# Designing a minibinder against a RelE/ParE family toxin

The target was a bacterial toxin of the RelE/ParE family, part of a type II toxin-antitoxin system. Its binding site comprised an N-terminal strand and a helical surface where aromatic side chains lay among charged ones.

Target sequence: MEVLWSARASEDIERIYWRIRASNPVAAREVVQTLYDGCSALREFPNRGRVGRMKGRRELVFPSLPYIVVYQFKEHAVEISRIYHGAQDWP

The starting design, a 93-residue minibinder, met this site mainly with its strands and loops: MSEEKVSLLIIFDEDSGVISLSAQDEDGNTISRILELDKSKKKKIKKAIKKIAENLPNAQPLVLEPKGFILEIGDFDSPEEAIEFIKKELEKQ

A model of the two together, with the target as the first chain:
Amino acid sequence: MEVLWSARASEDIERIYWRIRASNPVAAREVVQTLYDGCSALREFPNRGRVGRMKGRRELVFPSLPYIVVYQFKEHAVEISRIYHGAQDWP
Amino acid sequence: MSEEKVSLLIIFDEDSGVISLSAQDEDGNTISRILELDKSKKKKIKKAIKKIAENLPNAQPLVLEPKGFILEIGDFDSPEEAIEFIKKELEKQ
Repeated sequence: MEVLWSARASEDIERIYWRIRASNPVAAREVVQTLYDGCSALREFPNRGRVGRMKGRRELVFPSLPYIVVYQFKEHAVEISRIYHGAQDWP
Repeated sequence: MSEEKVSLLIIFDEDSGVISLSAQDEDGNTISRILELDKSKKKKIKKAIKKIAENLPNAQPLVLEPKGFILEIGDFDSPEEAIEFIKKELEKQ
């Protein structure tokens, strides 16, 4: 199954990277690697995330990070919609 | 400001055909650009980015996988220069 990255999701991971890199470049690298690897695994395990707060969306959570990846199914693909910080107020 | 080295973050995903470019200046201001490319060009663009990275001594892969990568490339004088450089190289394709 394909994993598609929306423009917004790409901007989210950029924002996360640069915010962390300013104070801890090693942690910034580890975070983006973990997030990208987790999203890429949806190619094989598209139902790994839990059913999300919004209808038709699923959420991939990470045990060691405070981030939530929101994704949805499209015809033959999974689309990464957003990456939120777990403490954020988001729809 | 023009003499300071700036890093460019490149996020490429082959399935999406999306290229994210962002750079941060010394003051923490981020310039970001998203390029959505025709799927027919994505392998050509992937090769172009890899070739560009191989020619820059400060390129560092942060994530590498079959369908995409995240790269940090240093050695730019400003965020605008970094983003324009990559955009021009991609447009030559």

Nothing was tested at the bench; all structures and effects on binding were computed. Each mutant was built on, and compared with, the best design so far, called the incumbent.

## Ile11Val and Ser16Asp

Bearing Ile11Val and Ser16Asp, the binder was predicted to bind much less strongly. Ile11, in its first strand, had rested against target Glu14, while Ser16, in the second, hydrogen-bonded to the backbone of target Trp5. Valine shortened one side chain and aspartate replaced a hydroxyl donor with a charge. No reliable pose emerged, and either change could have been responsible.

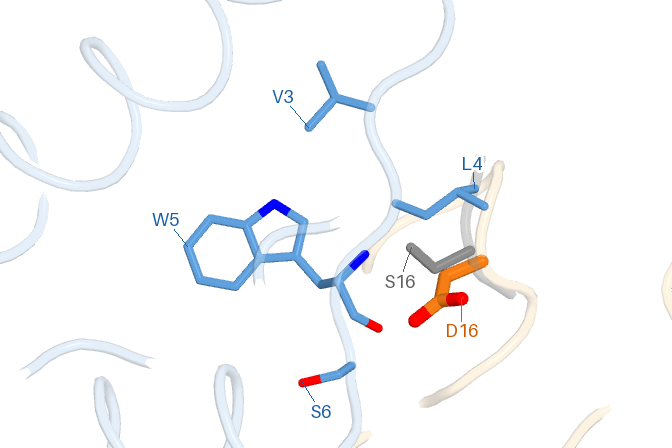
Ser16Asp near target Leu4 and Trp5, with the old side chain gray, the new one orange and target residues blue. Dashes in these pictures mark polar contacts in a single prediction; the text follows the consensus of the predictions, so the two can differ.

## Val63Glu

Predicted binding after Val63Glu deteriorated sharply, leaving the binder's placement uncertain. Val63, in the fourth strand, had nestled against target Val32, Gln33 and Tyr36. A carboxylate probably suited this partly nonpolar patch poorly, especially with target Asp37 nearby.

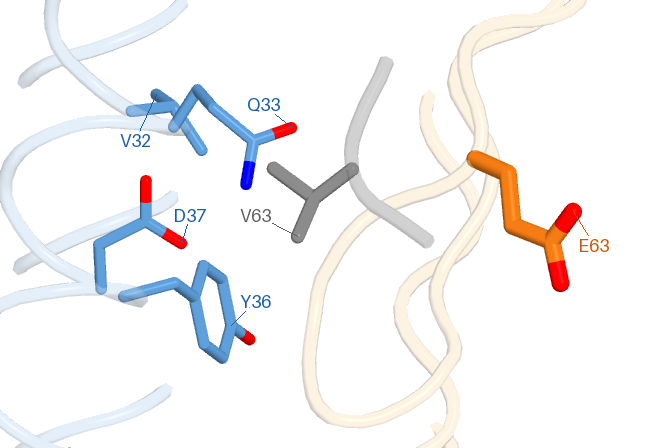
Val63Glu beside target Val32, Gln33, Tyr36 and Asp37.

## Ser7Asp

As a result of Ser7Asp, much predicted affinity was lost. Ser7, in the first strand, had hydrogen-bonded to target Arg21. Aspartate might have paired with that arginine, yet the complex could not be modelled with confidence. One possible reason was charge crowding, since binder Glu72 already engaged Arg21.

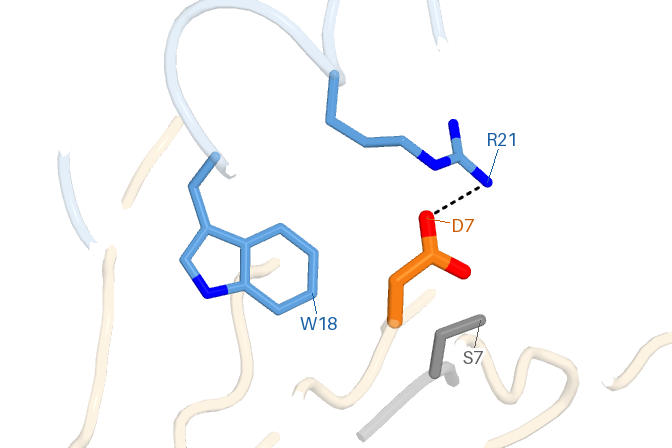
Ser7Asp beside target Trp18 and Arg21.

## Ile34Gln and Glu65Asp

What Ile34Gln and Glu65Asp produced was far weaker predicted binding, with no dependable pose. Both lay in binder loops. Ile34 had touched target Ala7; Glu65 had lain against target Tyr36 and hydrogen-bonded to Ser40, close to the like charge of Asp37. Lost nonpolar contact or shortened reach could each have mattered.

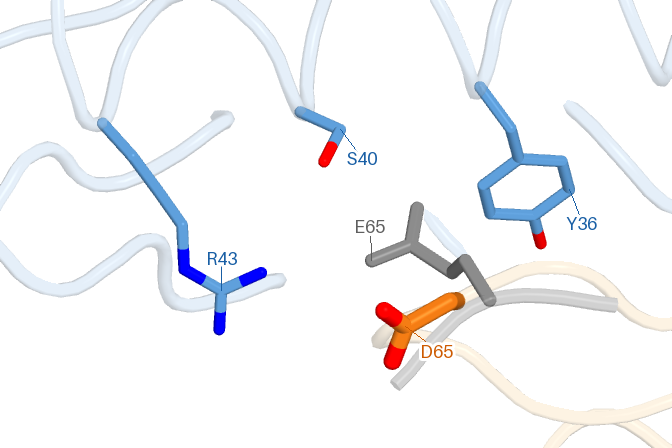
Glu65Asp near target Tyr36, Ser40 and Arg43.

## Ser20Asn

Carrying Ser20Asn, the binder formed a predicted interaction much weaker than the incumbent's. Ser20, in the second strand, had hydrogen-bonded to target Glu14. Asparagine can also donate such a bond, but no clear binding mode remained, suggesting that the position needed serine's small size or exact geometry.

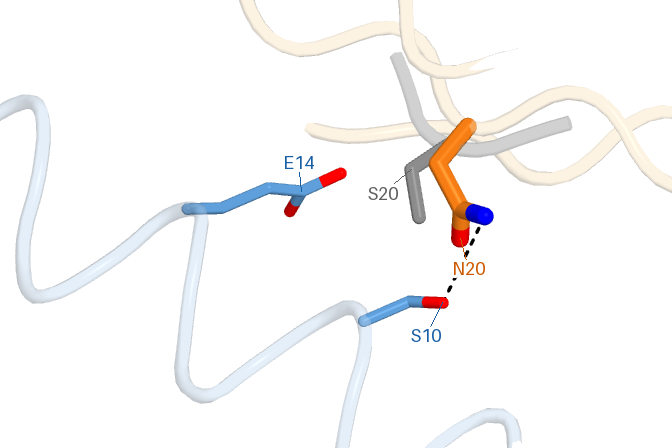
Ser20Asn beside target Ser10 and Glu14.

## Asp15Glu and Glu72Asp

With Asp15Glu and Glu72Asp, the binder was expected to bind far less strongly. Loop residue Asp15 had formed a salt bridge with target Arg43. Glu72, in the fifth strand, had paired with target Arg21 and hydrogen-bonded to Tyr17. Both charges were preserved but the pose became uncertain, so length probably mattered at one or both positions.

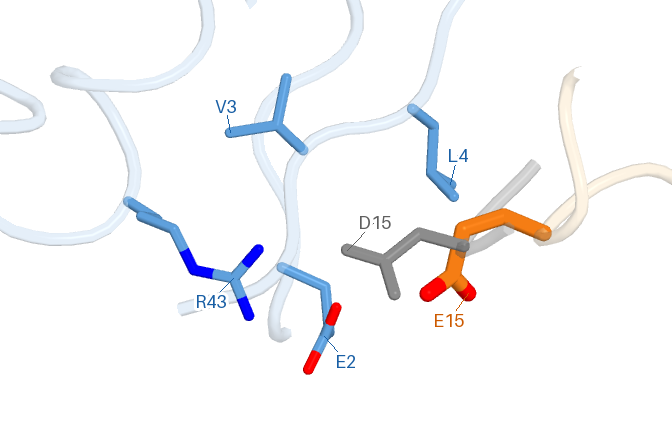
Asp15Glu near target Glu2 and Arg43.

## Ile34Gln and Val63Ile

Modelled binding after Ile34Gln and Val63Ile deteriorated greatly, and no trustworthy complex was obtained. Isoleucine kept position 63 nonpolar but added bulk against target Val32, Gln33 and Tyr36. Glutamine again replaced the nonpolar partner of target Ala7, and may have contributed to both losses, though it was never tested alone.

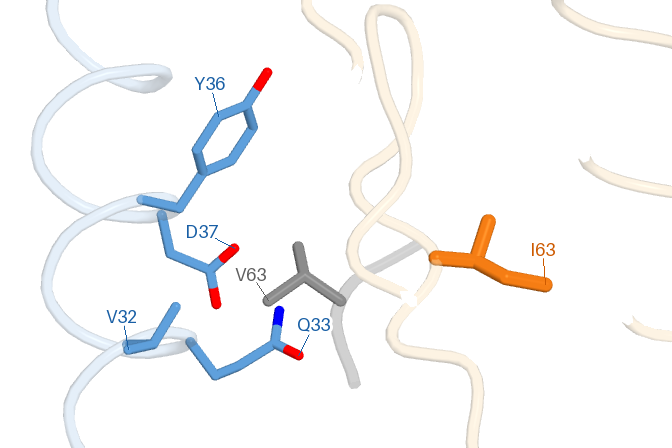
Val63Ile beside target Val32, Gln33, Tyr36 and Asp37.

## Gln24Ser

Gln24Ser cost the binder much of its predicted affinity and left its position unresolved. Gln24, in the second strand, had lain against target Trp18. Serine was probably too short to cover the indole ring: even a polar side chain can supply useful packing.

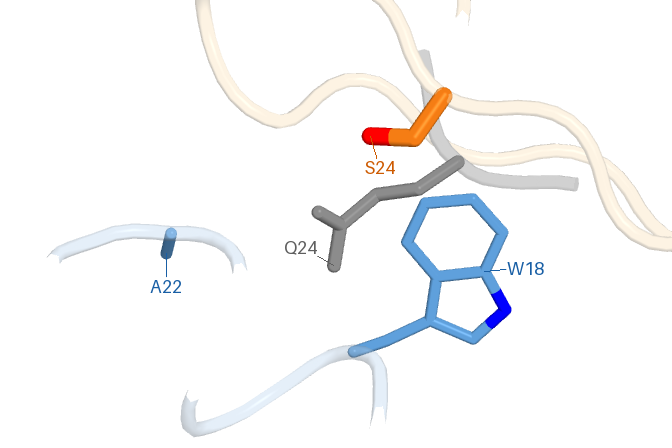
Gln24Ser near target Trp18 and Ala22.

## Ser20Ile

What Ser20Ile produced was much weaker computed binding, without a credible pose. Isoleucine could not replace the hydroxyl's bond to target Glu14 and brought a branched hydrocarbon toward that carboxylate. Like asparagine, it was larger than serine, consistent with limited room here.

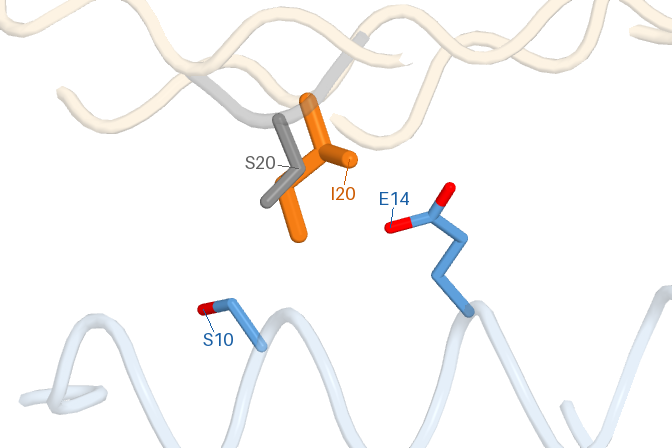
Ser20Ile beside target Ser10 and Glu14.

## Gln24Ser and Glu65Ile

Carrying Gln24Ser and Glu65Ile, the binder fell far below the incumbent in predicted binding and could not be placed reliably. Isoleucine removed the charge near target Asp37 but could not hydrogen-bond to Ser40. Gln24Ser had caused a large loss by itself, so the result showed only that Glu65Ile did not rescue it.

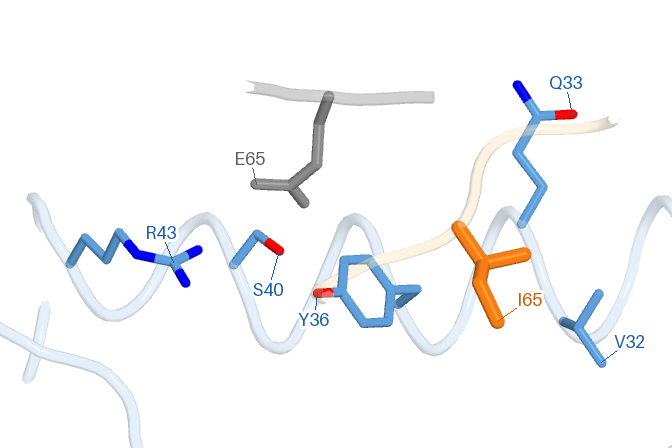
Glu65Ile near target Tyr36, Ser40 and Arg43, with the mutant laid onto the incumbent's pose.

## Leu9Phe and Glu72Met

Bearing Leu9Phe and Glu72Met, the binder was predicted to bind less strongly. Leu9, in the first strand, had fitted against target Glu14, Tyr17 and Trp18, where phenylalanine needed more room. Methionine gave up Glu72's polar links to target Tyr17 and Arg21. The pose was doubtful, and the contacts did not explain why this loss was milder than the earlier ones.

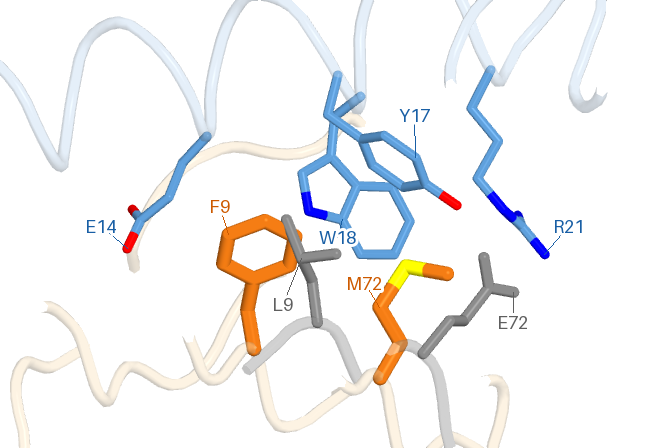
Leu9Phe and Glu72Met near target Glu14, Tyr17, Trp18 and Arg21.

## Glu72Leu

Predicted binding after Glu72Leu deteriorated steeply, with no well-defined complex. Leucine could offer neither a salt bridge to target Arg21 nor a hydrogen bond to Tyr17. Made alone, this substitution gave the clearest evidence that position 72 depended on its carboxylate.

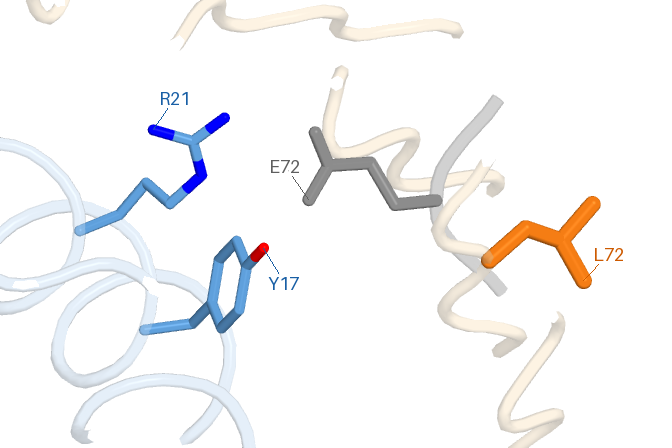
Glu72Leu beside target Tyr17 and Arg21.

## Asp15Gln and Lys67Thr

As a result of Asp15Gln and Lys67Thr, predicted affinity was lost. Gln15 still touched target Glu2, now without the like charge, but the salt bridge to Arg43 was gone. Loop residue Lys67 had only grazed target Tyr36 and Arg43, and threonine made no lasting contact. Hydrogen bonds from binder Asp13 to target Tyr36 and binder Glu65 to target Ser40 also disappeared. The polar network probably outweighed any relief from repulsion, though the substitutions were not separated.

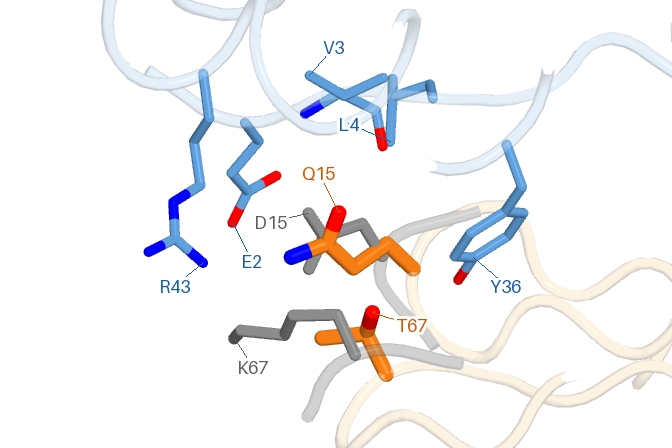
Asp15Gln and Lys67Thr near target Glu2, Tyr36 and Arg43.

## Asp13Glu and Glu72Gln

What Asp13Glu and Glu72Gln produced was far weaker predicted binding and an uncertain pose. Asp13, in the first strand, had touched target Trp5, hydrogen-bonded to Tyr36 and paired with Arg43. Lengthening it could have disturbed that arrangement, while Gln72 lacked the charge to pair with target Arg21.

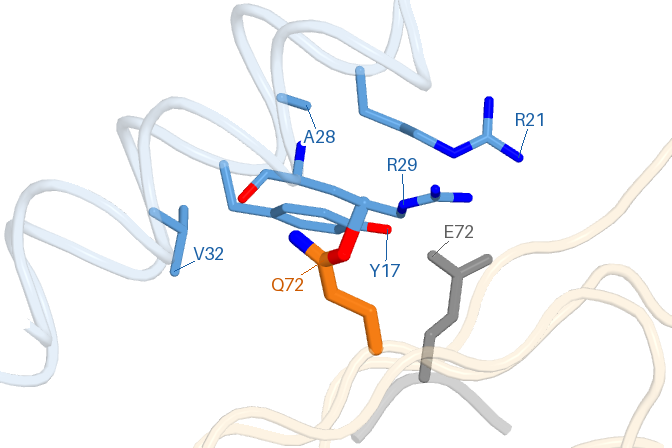
Glu72Gln near target Tyr17, Arg21 and Arg29.

## Ser7Trp and Gln60Tyr

Carrying Ser7Trp and Gln60Tyr, the binder made a much weaker modelled interaction than the incumbent, with no settled placement. Tryptophan replaced the small hydroxyl that had bonded to target Arg21. Gln60, in the fourth strand, had only brushed target Arg29. Aromatic rings can stack against arginine, but one or both may have been too bulky here.

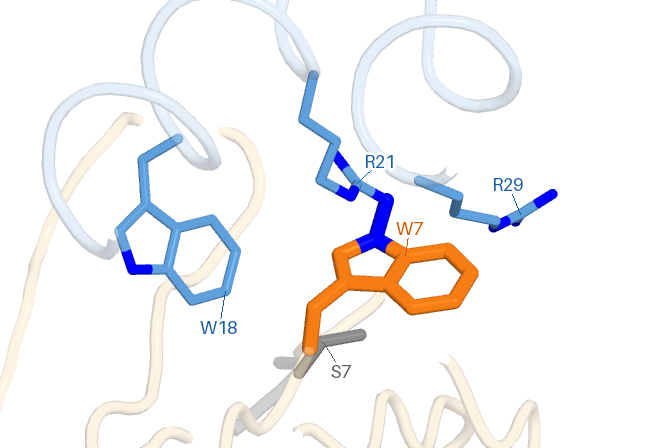
Ser7Trp near target Trp18, Arg21 and Arg29.

## Ser32Ile and Val63Gly

With Ser32Ile and Val63Gly, the binder was predicted to bind much less strongly, and its orientation was unclear. Ser32, in the third strand, had hydrogen-bonded to target Glu14, which isoleucine's side chain could not do. Glycine removed the side chain facing target Val32, Gln33 and Tyr36, and may also have loosened the fourth strand.

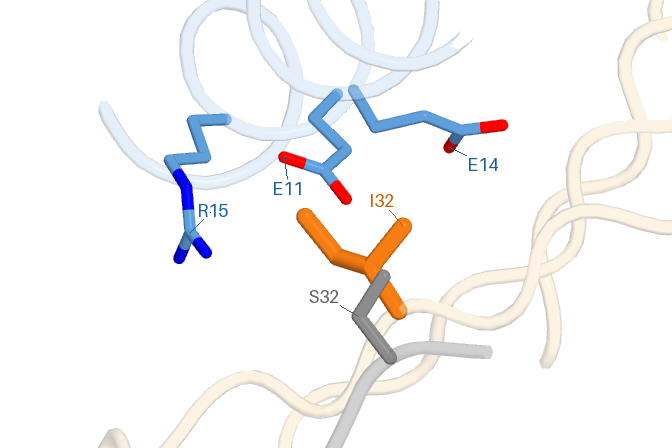
Ser32Ile near target Glu11, Glu14 and Arg15.

## Ser32Asp and Glu72Asp

Computed binding after Ser32Asp and Glu72Asp deteriorated greatly, leaving no convincing pose. Asp32 put a negative charge where a hydroxyl had bonded to target Glu14, and Asp72 had less reach toward target Tyr17 and Arg21. Repulsion, shortening or both could have caused the loss.

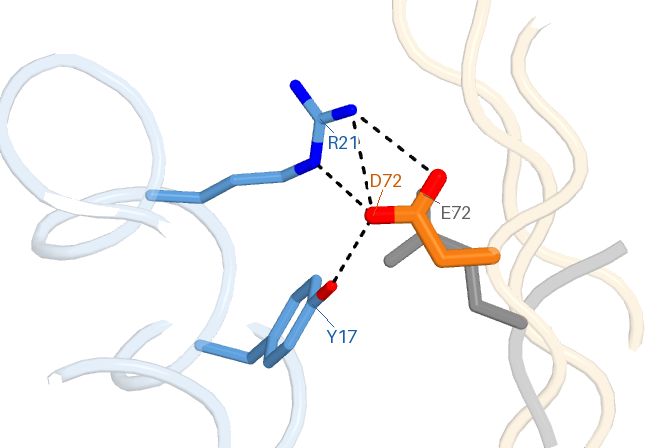
Glu72Asp beside target Tyr17 and Arg21.

## Ile31Leu and Ile70Met

As a result of Ile31Leu and Ile70Met, predicted affinity was gained, and this mutant became the incumbent. Position 31, in the third strand, made no persistent target contact before or after. In the fifth strand, Ile70 had lain against target Val32 and Tyr36, whereas Met70 kept Val32 and reached Tyr17 instead.

The surroundings shifted too. Binder Leu64 settled against target Gln33 and Tyr36, and the backbone of binder Gly68 hydrogen-bonded to Tyr36. Binder Leu9, Leu62 and Val63 lost contact with target Glu14, Tyr17 and Gln33, respectively. Methionine's flexible, unbranched chain may have allowed this repacking, but a contribution from Leu31 could not be excluded.

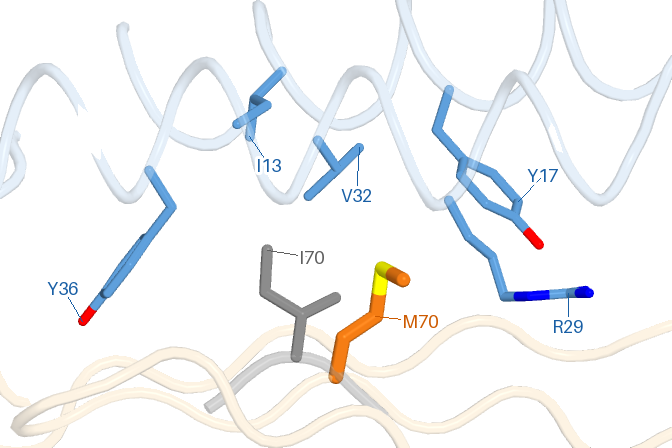
Ile70Met among target Ile13, Tyr17, Arg29, Val32 and Tyr36.

## Lys42Arg

What Lys42Arg produced was much tighter predicted binding, and it was carried forward. Position 42, in the binder's first helix, had no sustained target contact as either lysine or arginine. Elsewhere, binder Ile19 gained packing against target Ser10. An indirect effect on the fold was possible, but the contacts did not explain so large a gain.

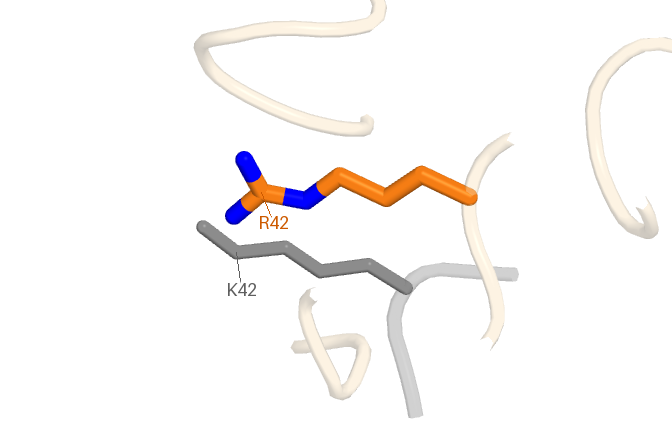
Lys42Arg, with no target residue close enough to be drawn.

## The resulting design

The best design carried Ile31Leu, Ile70Met and Lys42Arg. It was predicted to bind far better than the start, with a confidently modelled interface.

Final sequence: MSEEKVSLLIIFDEDSGVISLSAQDEDGNTLSRILELDKSKRKKIKKAIKKIAENLPNAQPLVLEPKGFMLEIGDFDSPEEAIEFIKKELEKQ

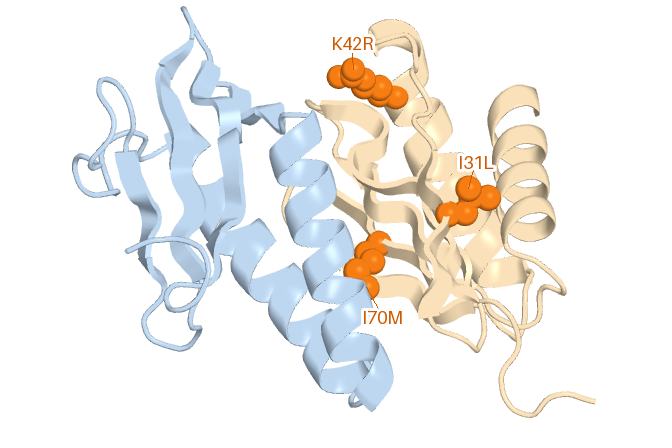
The final complex, with the target pale blue, the binder pale orange and side chains that differ from the start as orange spheres.

## What this target wants from a binder

The predictions favored small hydroxyl side chains at binder positions 20 and 32 for target Glu14, at 7 for Arg21, at 22 for Trp18 and at 16 for the Trp5 backbone. Of these, only positions 7 and 20 were changed alone, and 22 was never varied. They also favored keeping the acids that met the target's arginines: Glu72 for Arg21, and, on evidence from paired substitutions, Asp13 and Asp15 for Arg43.

Packing came from binder Leu9 on target Tyr17 and Trp18, Gln24 on Trp18, and Ile19 on Trp5 and Ser10. Flexible nonpolar side chains, binder Leu62, Leu64 and Met70, together covered target Tyr17, Arg29, Val32, Gln33 and Tyr36. Binder Arg42 was strongly favored despite lying outside the interface.

The changes to avoid, by these predictions, were enlarging the interface serines or making them acidic, shortening Gln24, removing Glu72's carboxylate and putting an acid at position 63. Even mutants that kept an acid's charge but altered its length fared poorly. All these losses arose in the starting design, so the final one might tolerate such substitutions differently.